The target is a DUF1643 domain-containing protein from Alphaproteobacteria.

Target sequence: MITKADAILSDCENYRFFLERSWDDDLPKLPACMLNPSTGDADEDDPTIRRLTHFAKRWGYGGLAIVNLYPLRASEPSVMWASDKRSHDDNDQWLDAIIVVAKNSGNKLLIAWGNDGAWEGEADQFIQRVKKCSKTVELVTLGKTGHSNPRHPMARGRGRVADDQNMEAW

Starting minibinder sequence: MKKKRRSRFKILVRLFPQLLPEAAEKNPELYKELFKAFQSFIDINKKGKTFSQKEVTDFLKKFLEKLQ

Predicted starting complex, target first:
Amino acid sequence: MITKADAILSDCENYRFFLERSWDDDLPKLPACMLNPSTGDADEDDPTIRRLTHFAKRWGYGGLAIVNLYPLRASEPSVMWASDKRSHDDNDQWLDAIIVVAKNSGNKLLIAWGNDGAWEGEADQFIQRVKKCSKTVELVTLGKTGHSNPRHPMARGRGRVADDQNMEAW
Amino acid sequence: MKKKRRSRFKILVRLFPQLLPEAAEKNPELYKELFKAFQSFIDINKKGKTFSQKEVTDFLKKFLEKLQ
């Protein structure tokens, strides 16, 4: 059961820079970078967050700490891609913060943005940011897609992530 | 059950201890400086100041810059 749920939203609420969940304060939070946030409330879980919670619990974590390549809140990636305002200058500090969190919580940082993360080079930029900021943080995945991108927790069809998926190195 | 108020302060309170080990490794004076900045942030909040998202993000930026 989740005992803490919080988020950092922009003042206009169109952007989410950080999402936190906790169910065991004695265990580290799983740090993760996703494609973009959903439009759900900060204290209610969408299917993606429920899926990430499942894996985090299975892997021995006590919570989630989530940032995004694009901070624009959208119900589907297509809504985000239609916007010319999907980026936000304030997102970078949260991308930097998640790397430090990973460094101090076991050196694992989950990436799970799916194939869409490669579209504008934001995925490659984040990977380079991690390498620049730390030599010890290891990028991990829920496996890779057929296009060699990290799988999204809600990947469909033949790319579906199994319930017993182990953490895989990038 | 649901609340509309932002818990921005509480997120920083939870995040700051996760960042402090790096400061302590860099040097004791950096650790003391960042701890004092964090304490000042708490004291302002206790006086009833709420923080905008921008204020929280700017505080985080300054903190992370000192870790460089």

All structures and outcomes described here are computed predictions, and none is a measurement.

When the binder substitution Q53K is modeled in the starting design, the initial reference, the complex is destabilized. Q53, in helix 3, rests against target L9, S10 and F17 and hydrogen-bonds to D90. The variant cannot be placed reliably, so why lysine is disfavored despite the nearby acid is unclear.

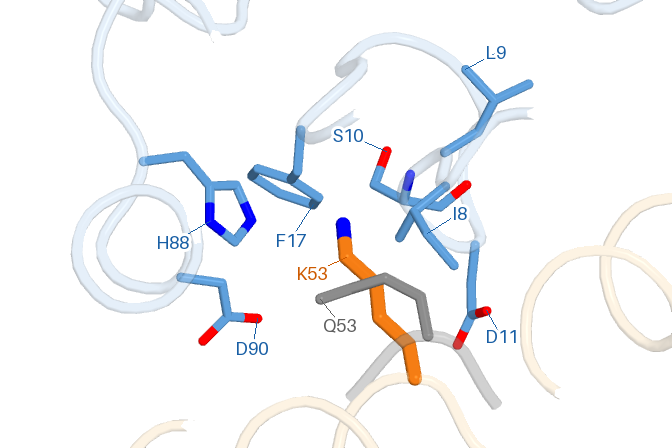
Q53K overlaid on the reference pose near target L9, F17 and D90, with the old side chain gray, the new one orange and target residues blue. These views use one predicted model apiece and draw its polar contacts as dashes; some don't hold up in repeat predictions, and the text doesn't count them.

Applied together to the reference, K10M, Q53F, L60M and K61Y are predicted to disfavor binding. Originally, binder K10 grazes target D6, L60 lies against Q93, W94 and A97, and K61 meets Q93. Phenylalanine cannot hydrogen-bond as Q53 does, but with no dependable pose, no single substitution can be blamed.

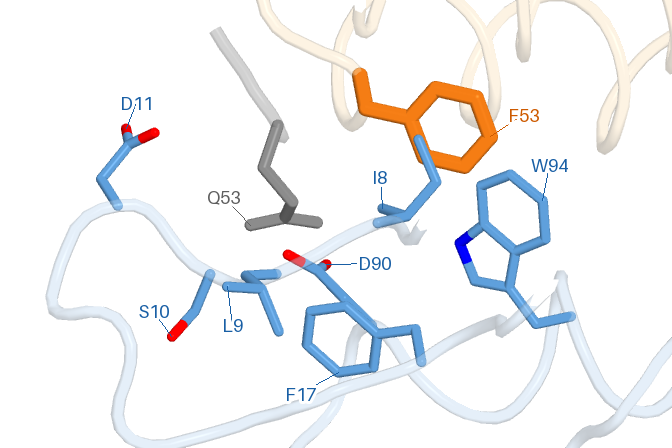
Q53F overlaid on the reference pose near target L9, S10, F17 and D90.

In the K2M/R6Y/L19Y/Q53I variant, predicted recognition of the target is poorer. In the reference, binder K2 forms a salt bridge with target D41, R6 contacts L9, and L19 contacts V100. The variant's placement is uncertain; losing positive charge or a polar group at position 53 may contribute.

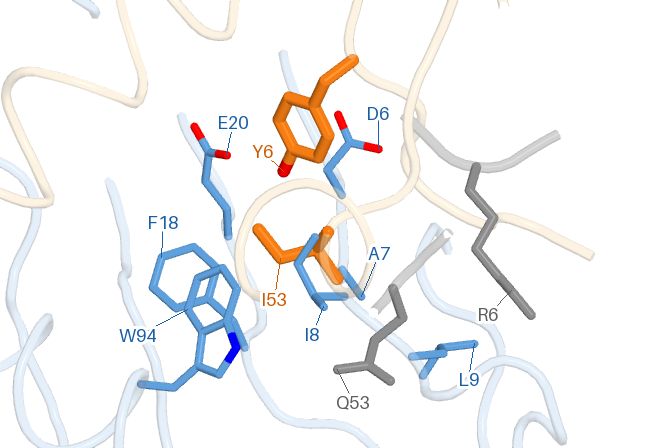
Q53I and R6Y overlaid on the reference pose, with target D6, I8, L9 and W94.

The predicted binding outcome for I11N, relative to the reference, is a loss. I11, in helix 1, sits against target D6, A7, I8 and F18. No reliable pose emerges, plausibly because a polar amide is costly to bury in this largely nonpolar patch.

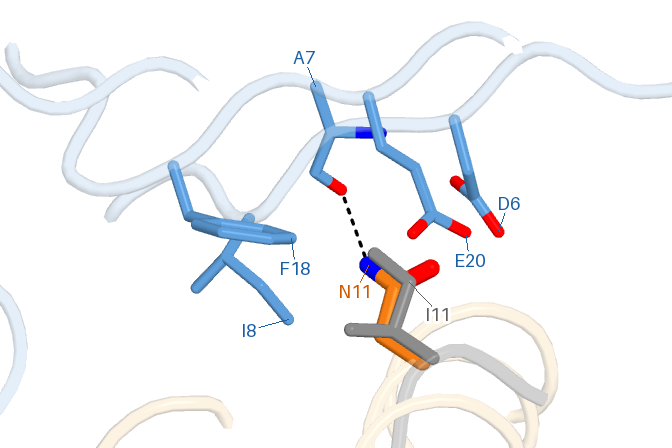
I11N with target D6, A7, I8 and F18.

Next to the reference, the L19P/E22D/V56T/L67T variant is predicted to bind worse. Binder L19 and L67 originally contact target V100, V56 contacts W94, and E22 pairs with K103. The new geometry is unresolved, but proline could distort helix 1, aspartate has less reach, and the threonines reduce nonpolar surface.

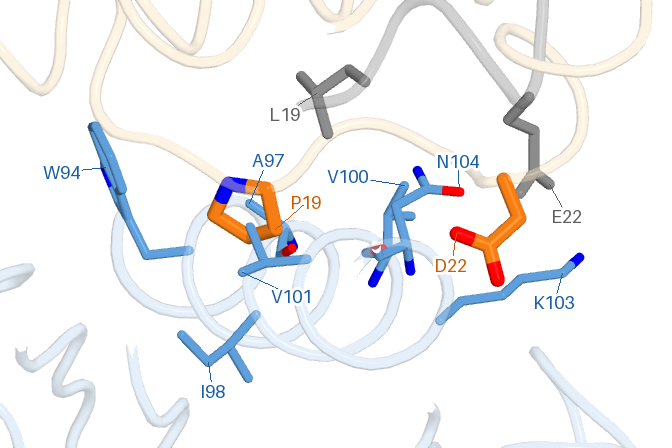
E22D and L19P overlaid on the reference pose near target V100, K103 and N104.

When I11V is modeled, the complex is stabilized. Valine keeps the contacts with target D6, I8 and F18 while giving up A7. Elsewhere, binder K4 gains a salt bridge to target E13, and L15 reaches W94. The smaller, still nonpolar side chain may let helix 1 settle differently. This variant becomes the reference.

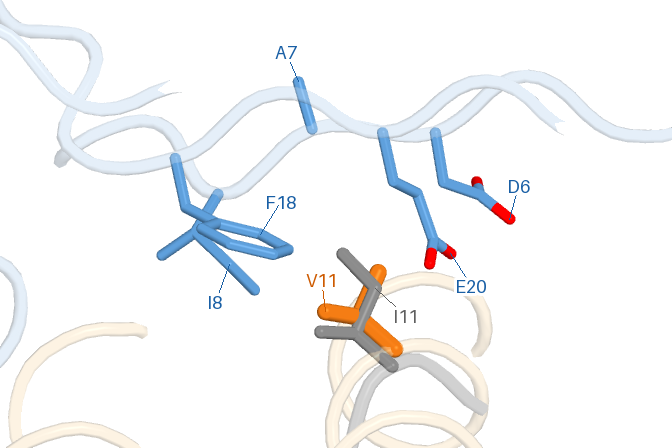
I11V with target D6, A7, I8 and F18.

Applied to the new reference, T57I is predicted to disfavor binding strongly. T57, in helix 3, lies against target D90 and Q93 and hydrogen-bonds to W94. The variant has no trustworthy pose, probably because isoleucine removes the hydroxyl and adds bulk among polar neighbors.

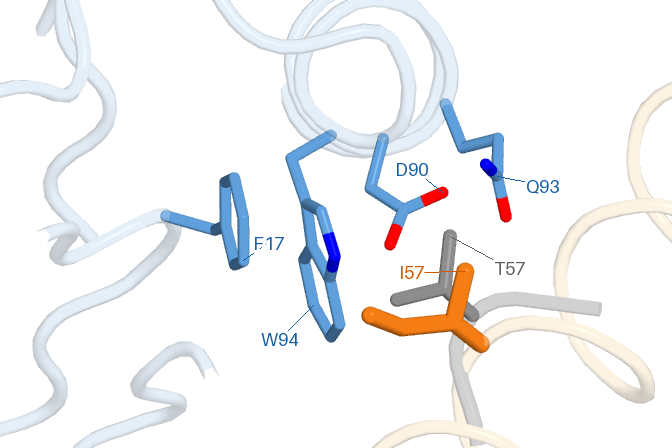
T57I with target D90, Q93 and W94.

In the V56E variant, predicted recognition is far poorer. V56, also in helix 3, rests on target W94. The variant cannot be positioned with confidence, which is consistent with a penalty for burying a carboxylate against an aromatic ring.

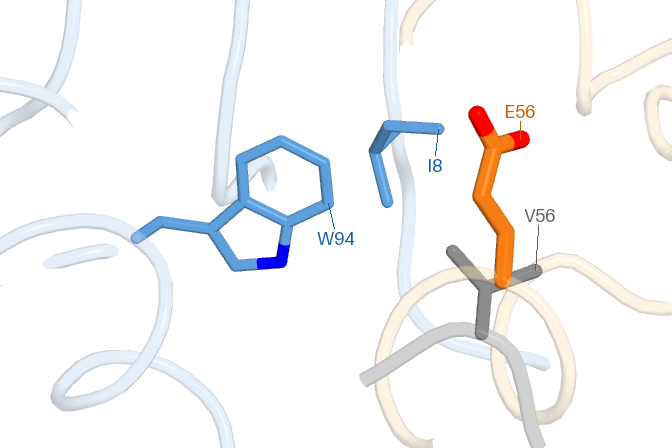
V56E with target I8 and W94.

For R8L, the computed binding outcome is a large loss against the reference. R8, in helix 1, contacts target I8, hydrogen-bonds to the L9 backbone and forms a salt bridge with D11. Leucine yields no reliable pose and may be too nonpolar for this edge of the site.

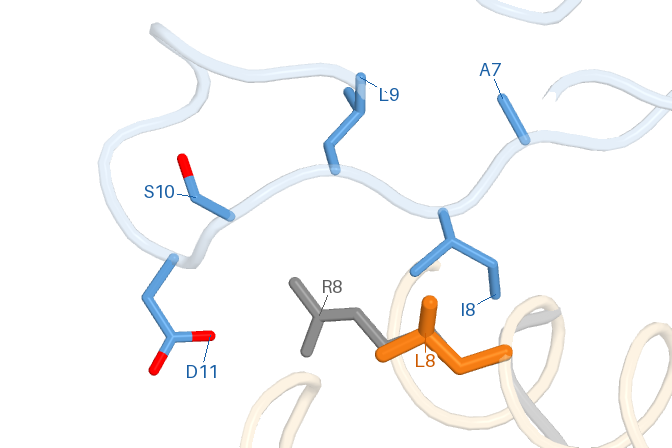
R8L with target I8, L9 and D11.

Compared with the reference, the P21K variant is predicted to bind better. P21, in helix 1, rests against target N104, which lysine only brushes. Binder S7 and K10 gain contact with target D6, and V11 with W94, while Q18 loses its backbone hydrogen bond to N104, and L60 and L64 leave A97. Any benefit thus seems indirect, perhaps from relieving the helix of a proline. The substitution is carried forward.

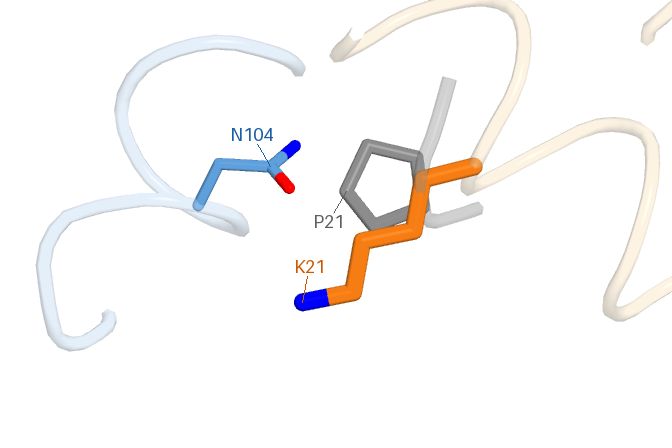
P21K with target N104.

When K2S, K4R, Q18N and Q53S are modeled together, the complex is stabilized. Binder position 2 has no persistent contact before or after. R4 keeps target L9 and E13 and adds a salt bridge to D41, while N18 stays against V101 and N104 and restores the backbone hydrogen bond to N104. Binder S53 gives up target F17 and D90 but hydrogen-bonds to the L9 backbone, suggesting that a small polar residue fits here. Individual contributions cannot be separated, and all four enter the reference.

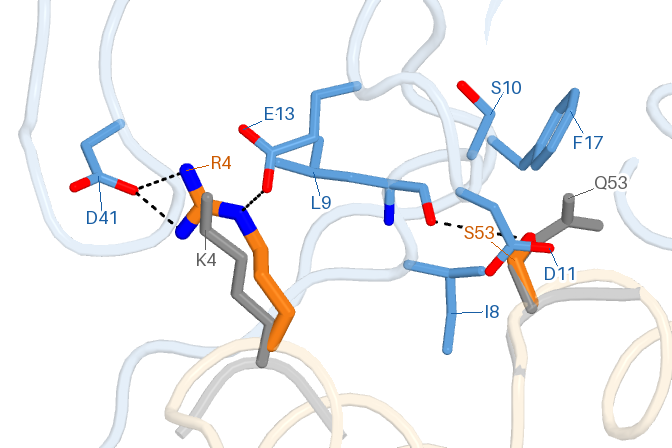
Q53S and K4R with target L9, S10, D11, E13 and D41.

Applied to this reference, the reversion V11I is roughly binding-neutral in the prediction. Isoleucine retains target D6, A7, I8, F18 and W94 and adds E20, while binder R14 approaches the like-charged target K29. Valine's earlier advantage apparently depends on the surrounding sequence. The reference keeps V11.

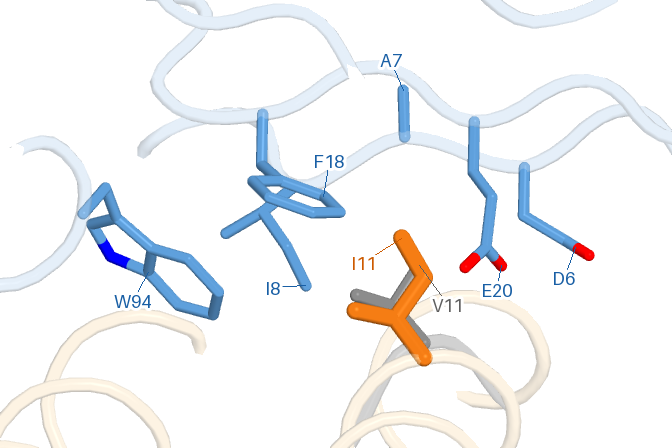
V11I with target I8, F18, E20 and W94.

In the L15K variant, modeled recognition is much poorer. L15, in helix 1, lies against target W94. Lysine leaves the pose undetermined, and as with V56E, charge beside this tryptophan is the likely liability.

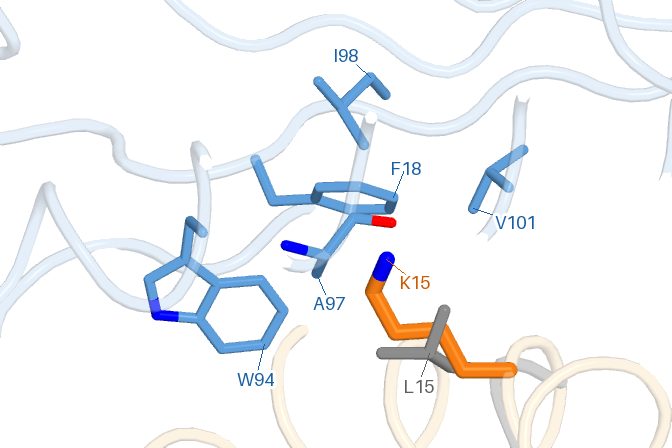
L15K overlaid on the reference pose near target F18, W94 and I98.

The predicted binding outcome for R8E/K54L/V56I is a large loss relative to the reference. Binder E8 keeps target I8 but loses the bonds to L9 and D11, whose charge it now shares. L54 forfeits the salt bridge to target D90, and I56 no longer holds W94. The pose shifts, and contacts with target D41 and D6 also lapse. Reduced charge complementarity with this acidic surface may be part of the cause.

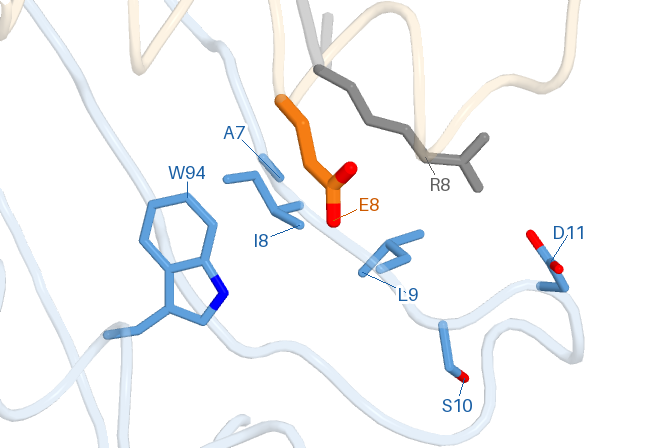
R8E with target I8, L9 and D11.

Next to the reference, the K10I/V56M/L64N variant is expected to bind far worse. Beforehand, binder K10 contacts target D6, V56 contacts W94, and L64 lies along Q93 and D96. No dependable pose shows which change matters, although every variant that replaces V56 has fared worse.

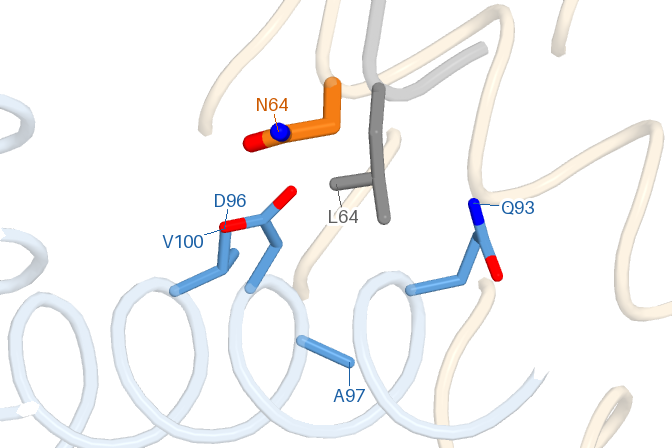
L64N overlaid on the reference pose near target Q93, D96 and A97.

When R8N, K10R and L19I are modeled together, the complex is stabilized. Binder R10 adds a salt bridge to its contact with target D6, and I19, like leucine, only skims V100. N8 keeps target I8 but loses the bonds to L9 and D11, while binder S53 gains hydrogen bonds to D11 and R4 loses D41. The new polar contacts may outweigh those lost, and the missing salt bridge alone seems not to explain R8L. All three substitutions are retained.

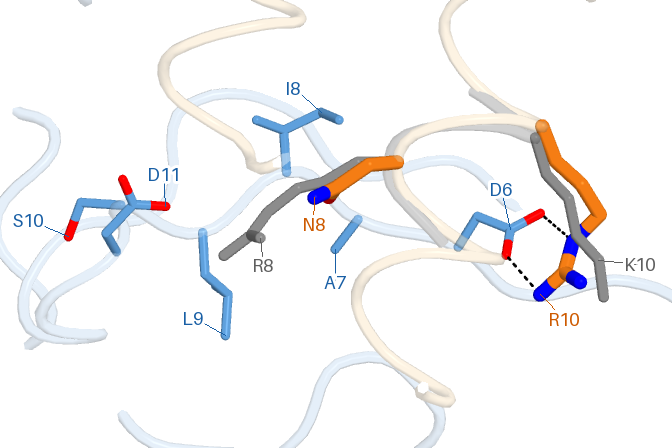
R8N and K10R with target D6, I8, L9 and D11.

Applied to that reference, R4L, S7K, N8V and S52K strongly disfavor predicted binding. Binder L4 loses the salt bridge to target E13 and scarcely reaches L9. K7 trades hydrogen bonds with target D6 and the A7 backbone for a salt bridge to D43. V8 still meets target I8, and position 52 still only grazes D11, while binder S53 loses a hydrogen bond to the D11 backbone. The lost polar contacts plausibly outweigh the new ion pair, and the reference stands.

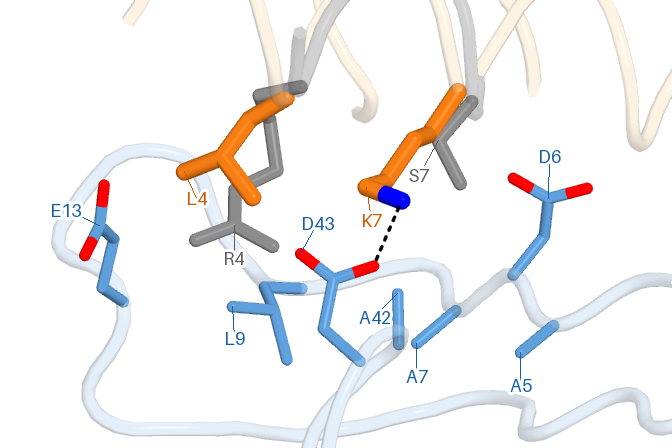
S7K and R4L with target D6, A7, L9, E13 and D43.

The best design overall carries K2S, K4R, R8N, K10R, I11V, Q18N, L19I, P21K and Q53S. It is predicted to bind far better than the start, with a confidently modeled interface.

Final sequence: MSKRRRSNFRVLVRLFPNILKEAAEKNPELYKELFKAFQSFIDINKKGKTFSSKEVTDFLKKFLEKLQ

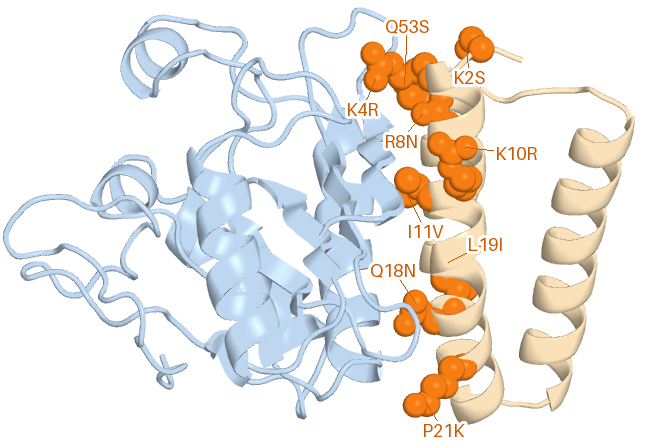
The final complex, with the target pale blue, the binder pale orange and side chains that differ from the start as orange spheres.

The predictions favor a nonpolar center around target W94, formed by binder V11, L15, V56 and L60, with either valine or isoleucine at position 11. Around it they favor complementary charges: binder K3 with target D43, R4 with E13, R10 with D6, R14 with D6 and E20, K54 with D90, and E22 with K103. Small polar binder residues supply hydrogen bonds, S7 to target D6 and A7, S53 to L9 and D11, and T57 to W94, although many of these positions are not tested singly.

The clearest things to avoid, by these predictions, are charge at binder positions 15 and 56, a polar residue at 11, nonpolar replacements at 8 and 57, lysine at 53, and proline at 21.